The target was a bacterial SMI1/KNR4 family protein.

Target sequence: MAYFDDLAPCSYFPAGQDSLLAVGWLEQGHLFTQGLVNEDVFEALVRLCVNPWQPVAFAGRHACALCRFSGGPGALVYRDMTVSFGGANVFIPGTERVFVAPTLVVHYIDAHGYAPPREFLDAVMGCPEMRSLAYLKALKARGLTAFR

Starting nanobody (VHH), numbered sequentially along the chain: QWQLVESGGGLVQAGGSLRLSCTASGRSISGVGMGWYRQTAGNEREWVAYIYLFNSTDYADSVKGRFTISRDNAKNTVYLQMNSLKPEDTAVYYCAASAGGIDSPGDVDDLDSWGQGTPVTVSS

Structure prediction before any mutation:
């Protein structure tokens, strides 16, 4: 899985790079901010990651690079929600641009104490219901349309 | 100084239930990953269950569906509810913690604090 500094332009996707800021594209050997995320924010992020809108299909499964021997779990179960850690990513409309994180971001928070940037956490709390018309309009307003 | 003390072990018939407790002192378990491990004579400790920083859980295959890990931060205590016990579950059970998160609950070297253990015997 590719590494990006938090809030760097995200070039993982074939298009839309000008609109995308990376969050949670972690890799062993690269420092990341640690701290305990507020539980309300964590729950909101998990809810957005359950069945995230996917503008492009990727093959393959993203493993956790921080889990030394196993590549980490294939999913996170939180309350009655399950987040699968395949090739899925979550797109969160920010103030001017769109944050993009792998769904592994919830595992990084829960297992490795990762603390995402405050503006990402604020955007999570303000995000419309995943896949709703309001959500898609918010992405389009920040310059993210279909990649094709 | 921070310490973990297990309790609740004992003798139980196959098919029975036990609830183990692990109480911490000297430090809050809030925001700390916690796990249960077990050891039989002549063998290495094996991972049983783990509860992550936000209370998601994971279990060894041998105990899935039968054991449940939970935590009560107000009591500074982690529990292991063990149902449908089998003679193969006979072991000394240890509570362990990883304050900085965990890379692999199955790797006992990732744990930075351990309790003294509580023995569990399951008779046939």
């Amino acid at each position: 899985m590719a590494y990006f500094d938090d809030l760097a332009p995200c070039s993982y996707f074939p298009a839309g790079q000008d609109s995308l800021l990376a969050v949670g594209w972690l890799e062993q050997g690269h420092l990341f901010t640690q701290g305990l995320v507020n539980e309300d924010v964590f729950e909101a992020l998990v809810r957005l990651c359950v069945n995230p809108w996917q503008p492009v299909a990727f093959a393959g499964r993203h493993a956790c690079a921080l889990c030394r021997f196993s590549g980490g779990p294939g999913a996170l179960v939180y309350r009655d929600m399950t987040v699968s850690f395949g090739g899925a990513n979550v797109f969160i409309p920010g103030t001017e641009r769109v944050f993009v994180a792998p769904t592994l971001v919830v595992h990084y928070i829960d297992a490795h104490g990762y603390a995402p940037p405050r503006e990402f956490l604020d955007a999570v709390m303000g995000c419309p219901e995943m896949r709703s018309l309001a959500y898609l309009k918010a992405l389009k307003a920040r310059g993210l349309t279909a990649f094709r | 100084q921070w310490q973990l003390v297990e309790s609740g072990g004992g003798l139980v018939q196959a098919g029975g239930s036990l609830r183990l407790s692990c109480t911490a002192s000297g430090r809050s378990i809030s925001g700390v990953g916690m796990g249960w491990y077990r050891q039989t004579a002549g063998n290495e400790r094996e991972w049983v269950a783990y509860i992550y920083l936000f209370n998601s859980t994971d279990y060894a295959d041998s105990v899935k569906g039968r054991f449940t890990i939970s935590r009560d931060n107000a009591k500074n205590t982690v529990y292991l509810q063990m149902n449908s016990l089998k003679p193969e579950d006979t072991a000394v059970y240890y509570c362990a913690a990883s304050a900085g998160g965990i890379d692999s609950p199955g790797d006992v070297d990732d744990l930075d604090s351990w309790g003294q253990g509580t023995p569990v015997t399951v008779s046939s």

All structures and outcomes here were computed, and none was measured.

With V108L, the binder was expected to bind less tightly than its parent, the starting design. This CDR3 position made no lasting contact with the target as either valine or leucine, so the contacts did not explain the decline. V108 was kept.

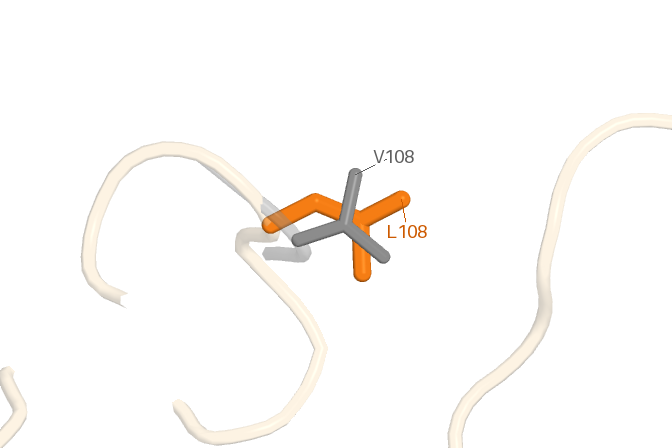
V108L, with the old binder laid onto the new pose and no target residue near enough to draw; close-ups show the old side chain in gray, the new one in orange and target residues in blue. Dashes in these pictures mark polar contacts in a single prediction; the text goes by what most predictions agree on, which may be fewer bonds.

Introducing S98A left the binder's predicted affinity about the same. The replacement removed a hydroxyl from CDR3, at a position where neither serine nor alanine steadily touched the target. The parent stayed as it was.

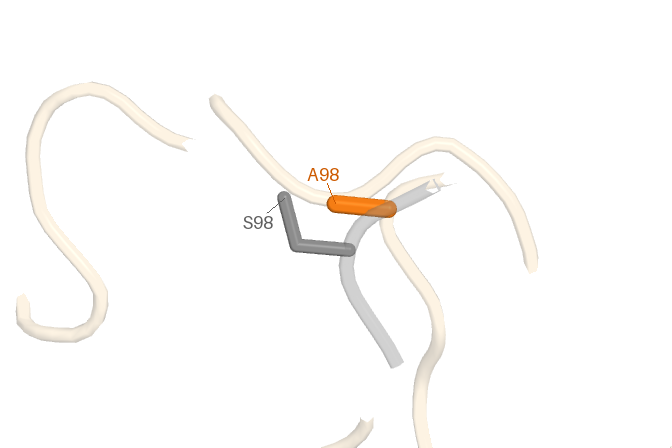
The binder's S98A replacement, with no target residue close enough to be shown.

For the I102F mutant, predicted affinity declined. In the parent, I102 of CDR3 formed a backbone-to-backbone hydrogen bond with target A111 and a backbone hydrogen bond to target H112. Phenylalanine kept the bond to H112 but lost the one to A111, which suggested that the shape of the side chain helped position the main chain. Isoleucine was retained.

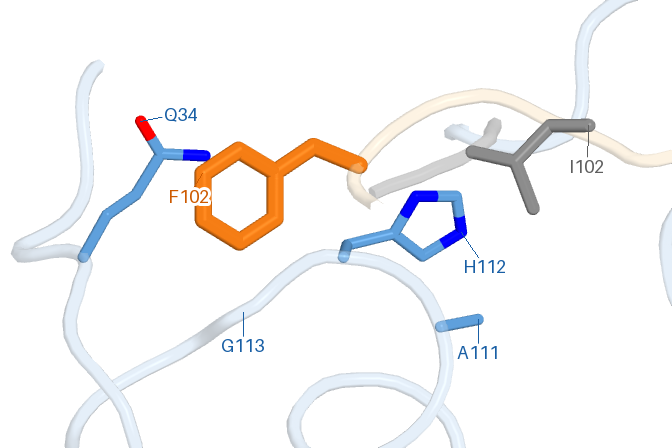
I102F near target Q34, A111, H112 and G113, with the old binder laid onto the new pose.

Carrying L53D, the binder was predicted to bind far worse than the parent. L53, in CDR2, rested against target D110 and held it through backbone hydrogen bonds. The mutant could not be placed reliably on the target, so its contacts were unknown. Aspartate may have fitted poorly because it gave up leucine's nonpolar surface and brought a negative charge next to an acidic residue. It was dropped.

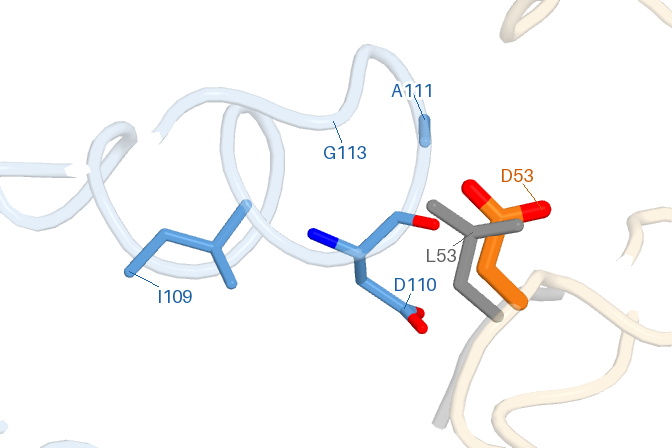
The L53D mutant laid onto the parent's pose, beside target I109, D110, A111 and G113.

The I102M mutant bound the target less well in the prediction and was set aside. No dependable binding arrangement emerged, leaving the fate of the backbone bonds to target A111 and H112 unclear. Methionine and phenylalanine are both hydrophobic and both fell short, so the position probably relied on isoleucine's compact, beta-branched shape.

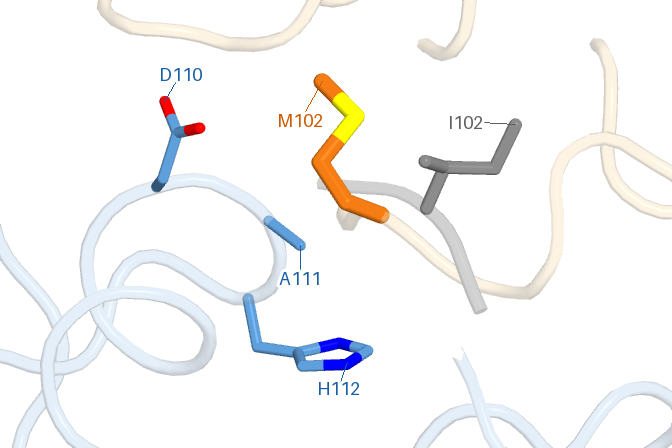
I102M in the binder, shown with target D110, A111 and H112.

Once Y52K was in place, the binder was expected to engage the target far less readily. The parent's Y52, in CDR2, lay against D110 and A111 at the end of a target helix, whereas the lysine mutant had no clearly defined placement. A flexible, charged chain was presumably a poor substitute for the broad face of the ring. Y52 stayed.

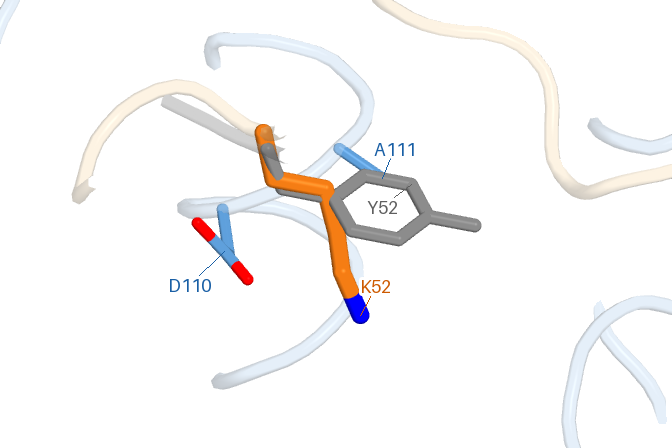
Y52K in the binder, beside target D110 and A111.

With L53Y, the binder was expected to bind much less tightly. The modelled complex was too uncertain to show whether leucine's packing and backbone bonds with target D110 survived. A large aromatic residue had now fared poorly here, as had a small acidic one, pointing to a need for a medium-sized aliphatic side chain. The parent kept L53.

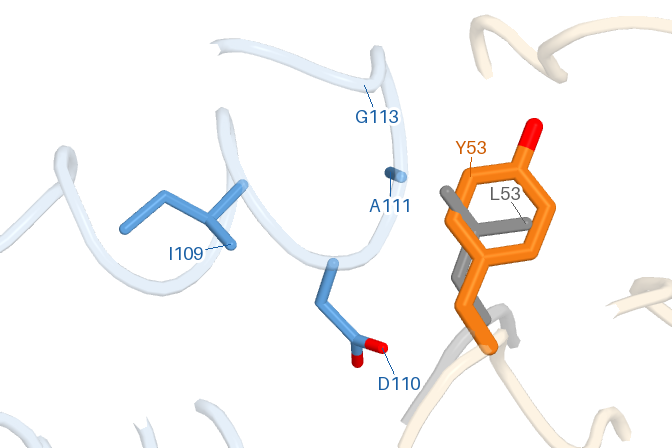
L53Y in the binder, with target I109, D110, A111 and G113.

Introducing N55G raised the predicted affinity, and this mutant became the parent. Position 55 in CDR2 only grazed target D110, both before and after. The new contacts came from its neighbours, as binder L53 settled against target L36 and binder S56 against target L76. Glycine permits backbone angles that other residues adopt less easily, and it may have let the loop sit more closely on the target.

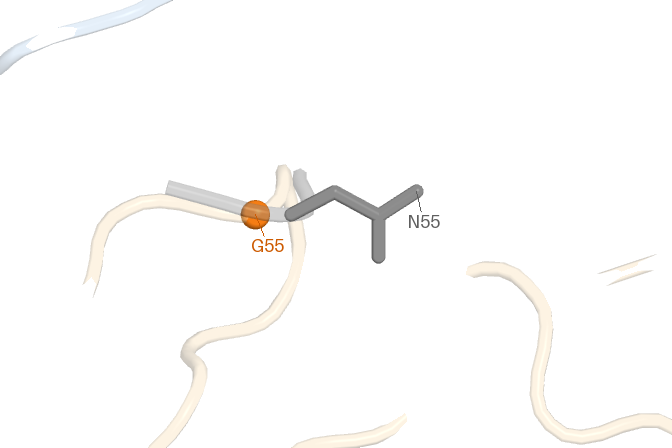
The binder's N55G replacement, with no target residue within drawing distance.

For the G55Y mutant, computed affinity fell sharply. Glycine had only brushed target D110, and with tyrosine the binder could not be positioned with confidence. As glycine outdid both asparagine and tyrosine, the turn seemed to favor backbone freedom, minimal bulk or both. G55 was carried forward.

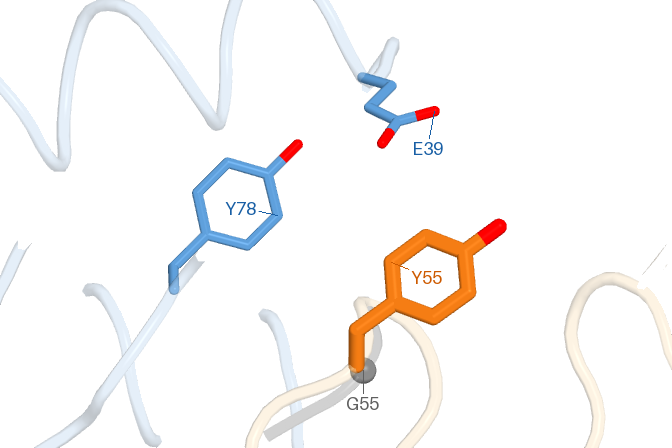
G55Y in the binder, shown with target E39 and Y78.

Carrying D110E in its own CDR3, the binder was predicted to bind better than the parent. Binder D110 had formed a salt bridge with target R68 in the starting design, but it had no steady target contact in the N55G parent. Glutamate made that bridge, plausibly because its extra methylene carried the same charge farther. Elsewhere, binder D103 gained a hydrogen bond to target H112, while binder S56 lost its contact with target L76. N55G+D110E became the parent.

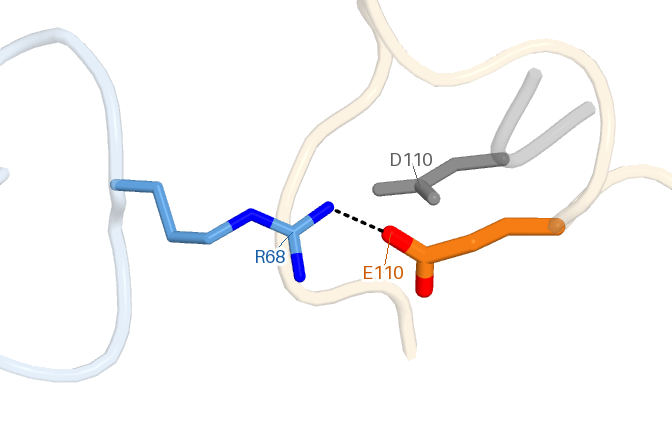
The binder's D110E replacement, next to target R68.

When S98A was tried on this parent, the prediction was for better binding, and the replacement was carried forward. Neither serine nor alanine made a lasting target contact, so the contacts offered no explanation. The same replacement had been about neutral in the starting design, suggesting that its effect might depend on the rest of the binder.

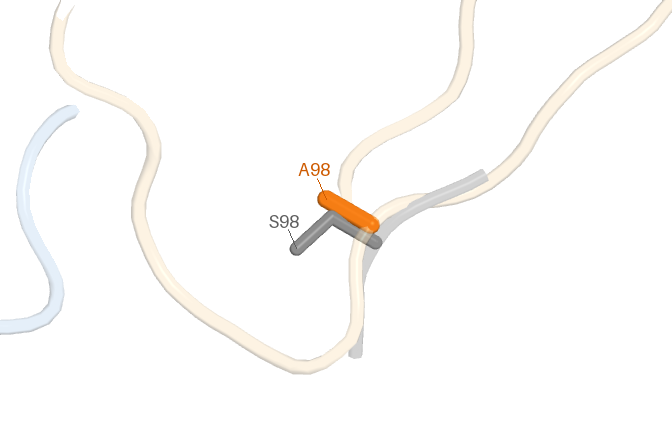
S98A in the N55G+D110E binder, with no target residue near enough to appear.

After the L53F replacement, the binder was expected to bind the target far less readily. Phenylalanine preserved leucine's packing with target L36 and D110 and the backbone bonds to the latter, and it also reached target G113. Next door, however, binder F54 lost touch with target V37. The ring may have displaced its neighbour, although that change seemed small for so large a drop. Leucine stayed, having outperformed aspartate, tyrosine and phenylalanine.

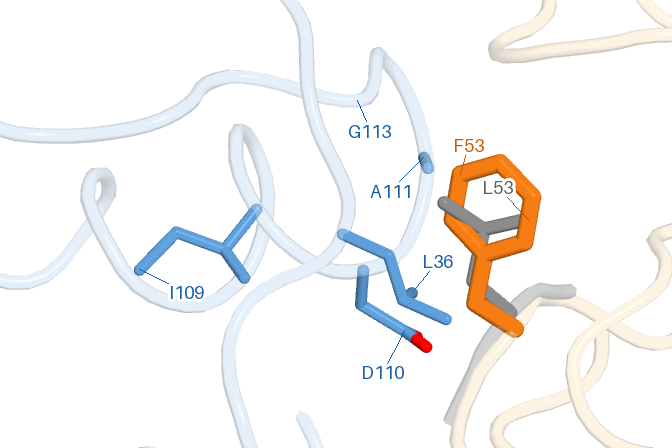
L53F in the binder, among target L36, I109, D110, A111 and G113.

With G31I, the binder was expected to bind less tightly. G31, in CDR1, had scarcely reached target L36. Isoleucine packed against it, and binder G55 gained a backbone hydrogen bond to target D110, but binder L53 and F54 both lost their contact with target L36. The new side chain appeared to compete for a surface that CDR2 already covered. G31 was kept.

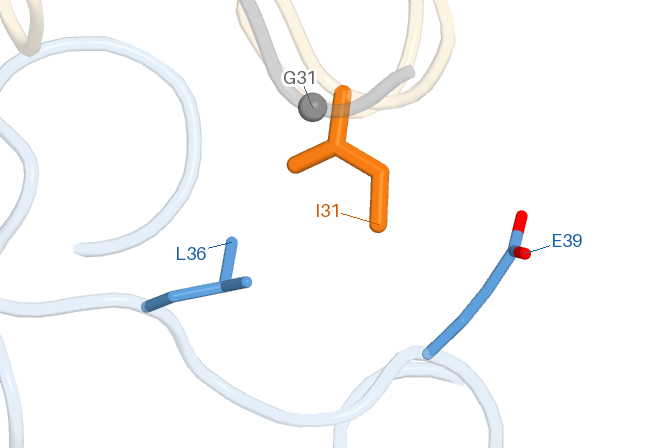
G31I in the binder, beside target L36 and E39.

Introducing F54T greatly lowered the predicted affinity. F54 of CDR2 had nestled among target L36, V37, E39, F42, Y78, I109 and D110, with a backbone hydrogen bond to the last of these. The threonine mutant gave no trustworthy picture of the complex. Its short, polar side chain was probably unable to fill this largely hydrophobic pocket, and the replacement was discarded.

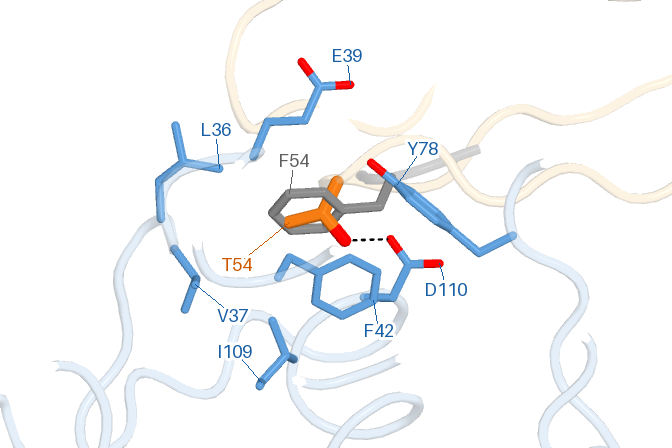
F54T in the binder, surrounded by target L36, V37, E39, F42, Y78, I109 and D110.

For the D103G mutant, predicted affinity declined steeply, and the parent was retained. D103 in CDR3 had hydrogen-bonded to target H112, whereas glycine merely skimmed target A111. The contacts changed around CDR2 as well: binder L53 came away from target L36, and binder F54 from target V37 and I109. New packing of binder S56 with target L76 and binder D58 with target P73 did not make up for this. Losing the aspartate may have loosened CDR3 and let the whole binder shift.

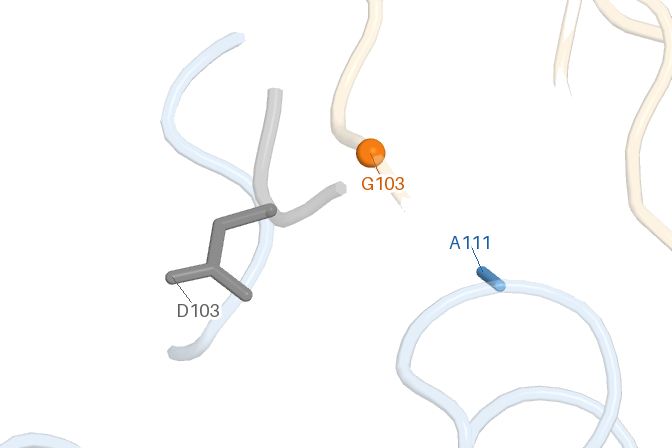
D103G near target A111, with the old binder laid onto the new pose.

The best design of the series was N55G+S98A+D110E. It was predicted to bind far better than the starting design, and its interface was modelled with confidence.

Final sequence: QWQLVESGGGLVQAGGSLRLSCTASGRSISGVGMGWYRQTAGNEREWVAYIYLFGSTDYADSVKGRFTISRDNAKNTVYLQMNSLKPEDTAVYYCAAAAGGIDSPGDVDELDSWGQGTPVTVSS

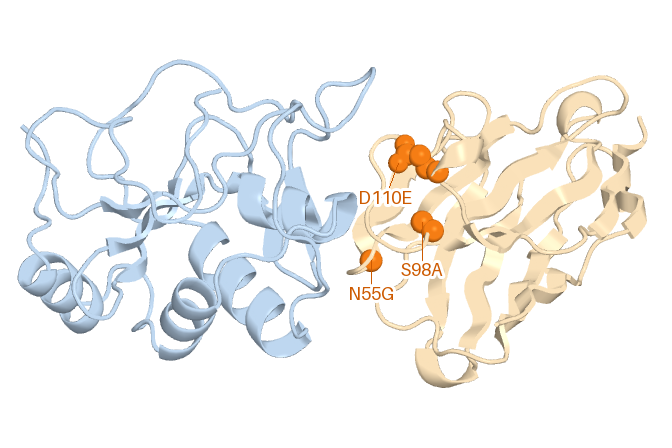
The whole final complex, with the target in pale blue, the binder in pale orange and the N55G, S98A and D110E replacements as orange spheres.

Overall, the predictions favored a binder whose CDR2 gripped the helix end around target D110 and the hydrophobic pocket beside it. On the binder, this called for an aromatic Y52 against target D110 and A111, a leucine at 53, and F54 in the pocket lined by target L36, V37, F42, Y78 and I109. Glycine was preferred at binder position 55, next to the hydrogen bond from S56 to target D110.

In CDR3, they favored a beta-branched I102 with backbone bonds to target A111 and H112, together with acidic side chains: D103 for target H112, and D107 and the longer E110 for target R68. Binder S104 lay against target F69 but was never varied. Away from steady contact, valine was preferred to leucine at binder position 108, and alanine helped at 98 once G55 and E110 were present.

The predictions disfavored, on the binder, lysine at 52, an acidic or aromatic residue at 53, a small polar one at 54, added bulk at 31 or 55, phenylalanine or methionine at 102, and loss of the side chain at 103. Extra contacts did not pay when they came at the expense of the packing around binder F54.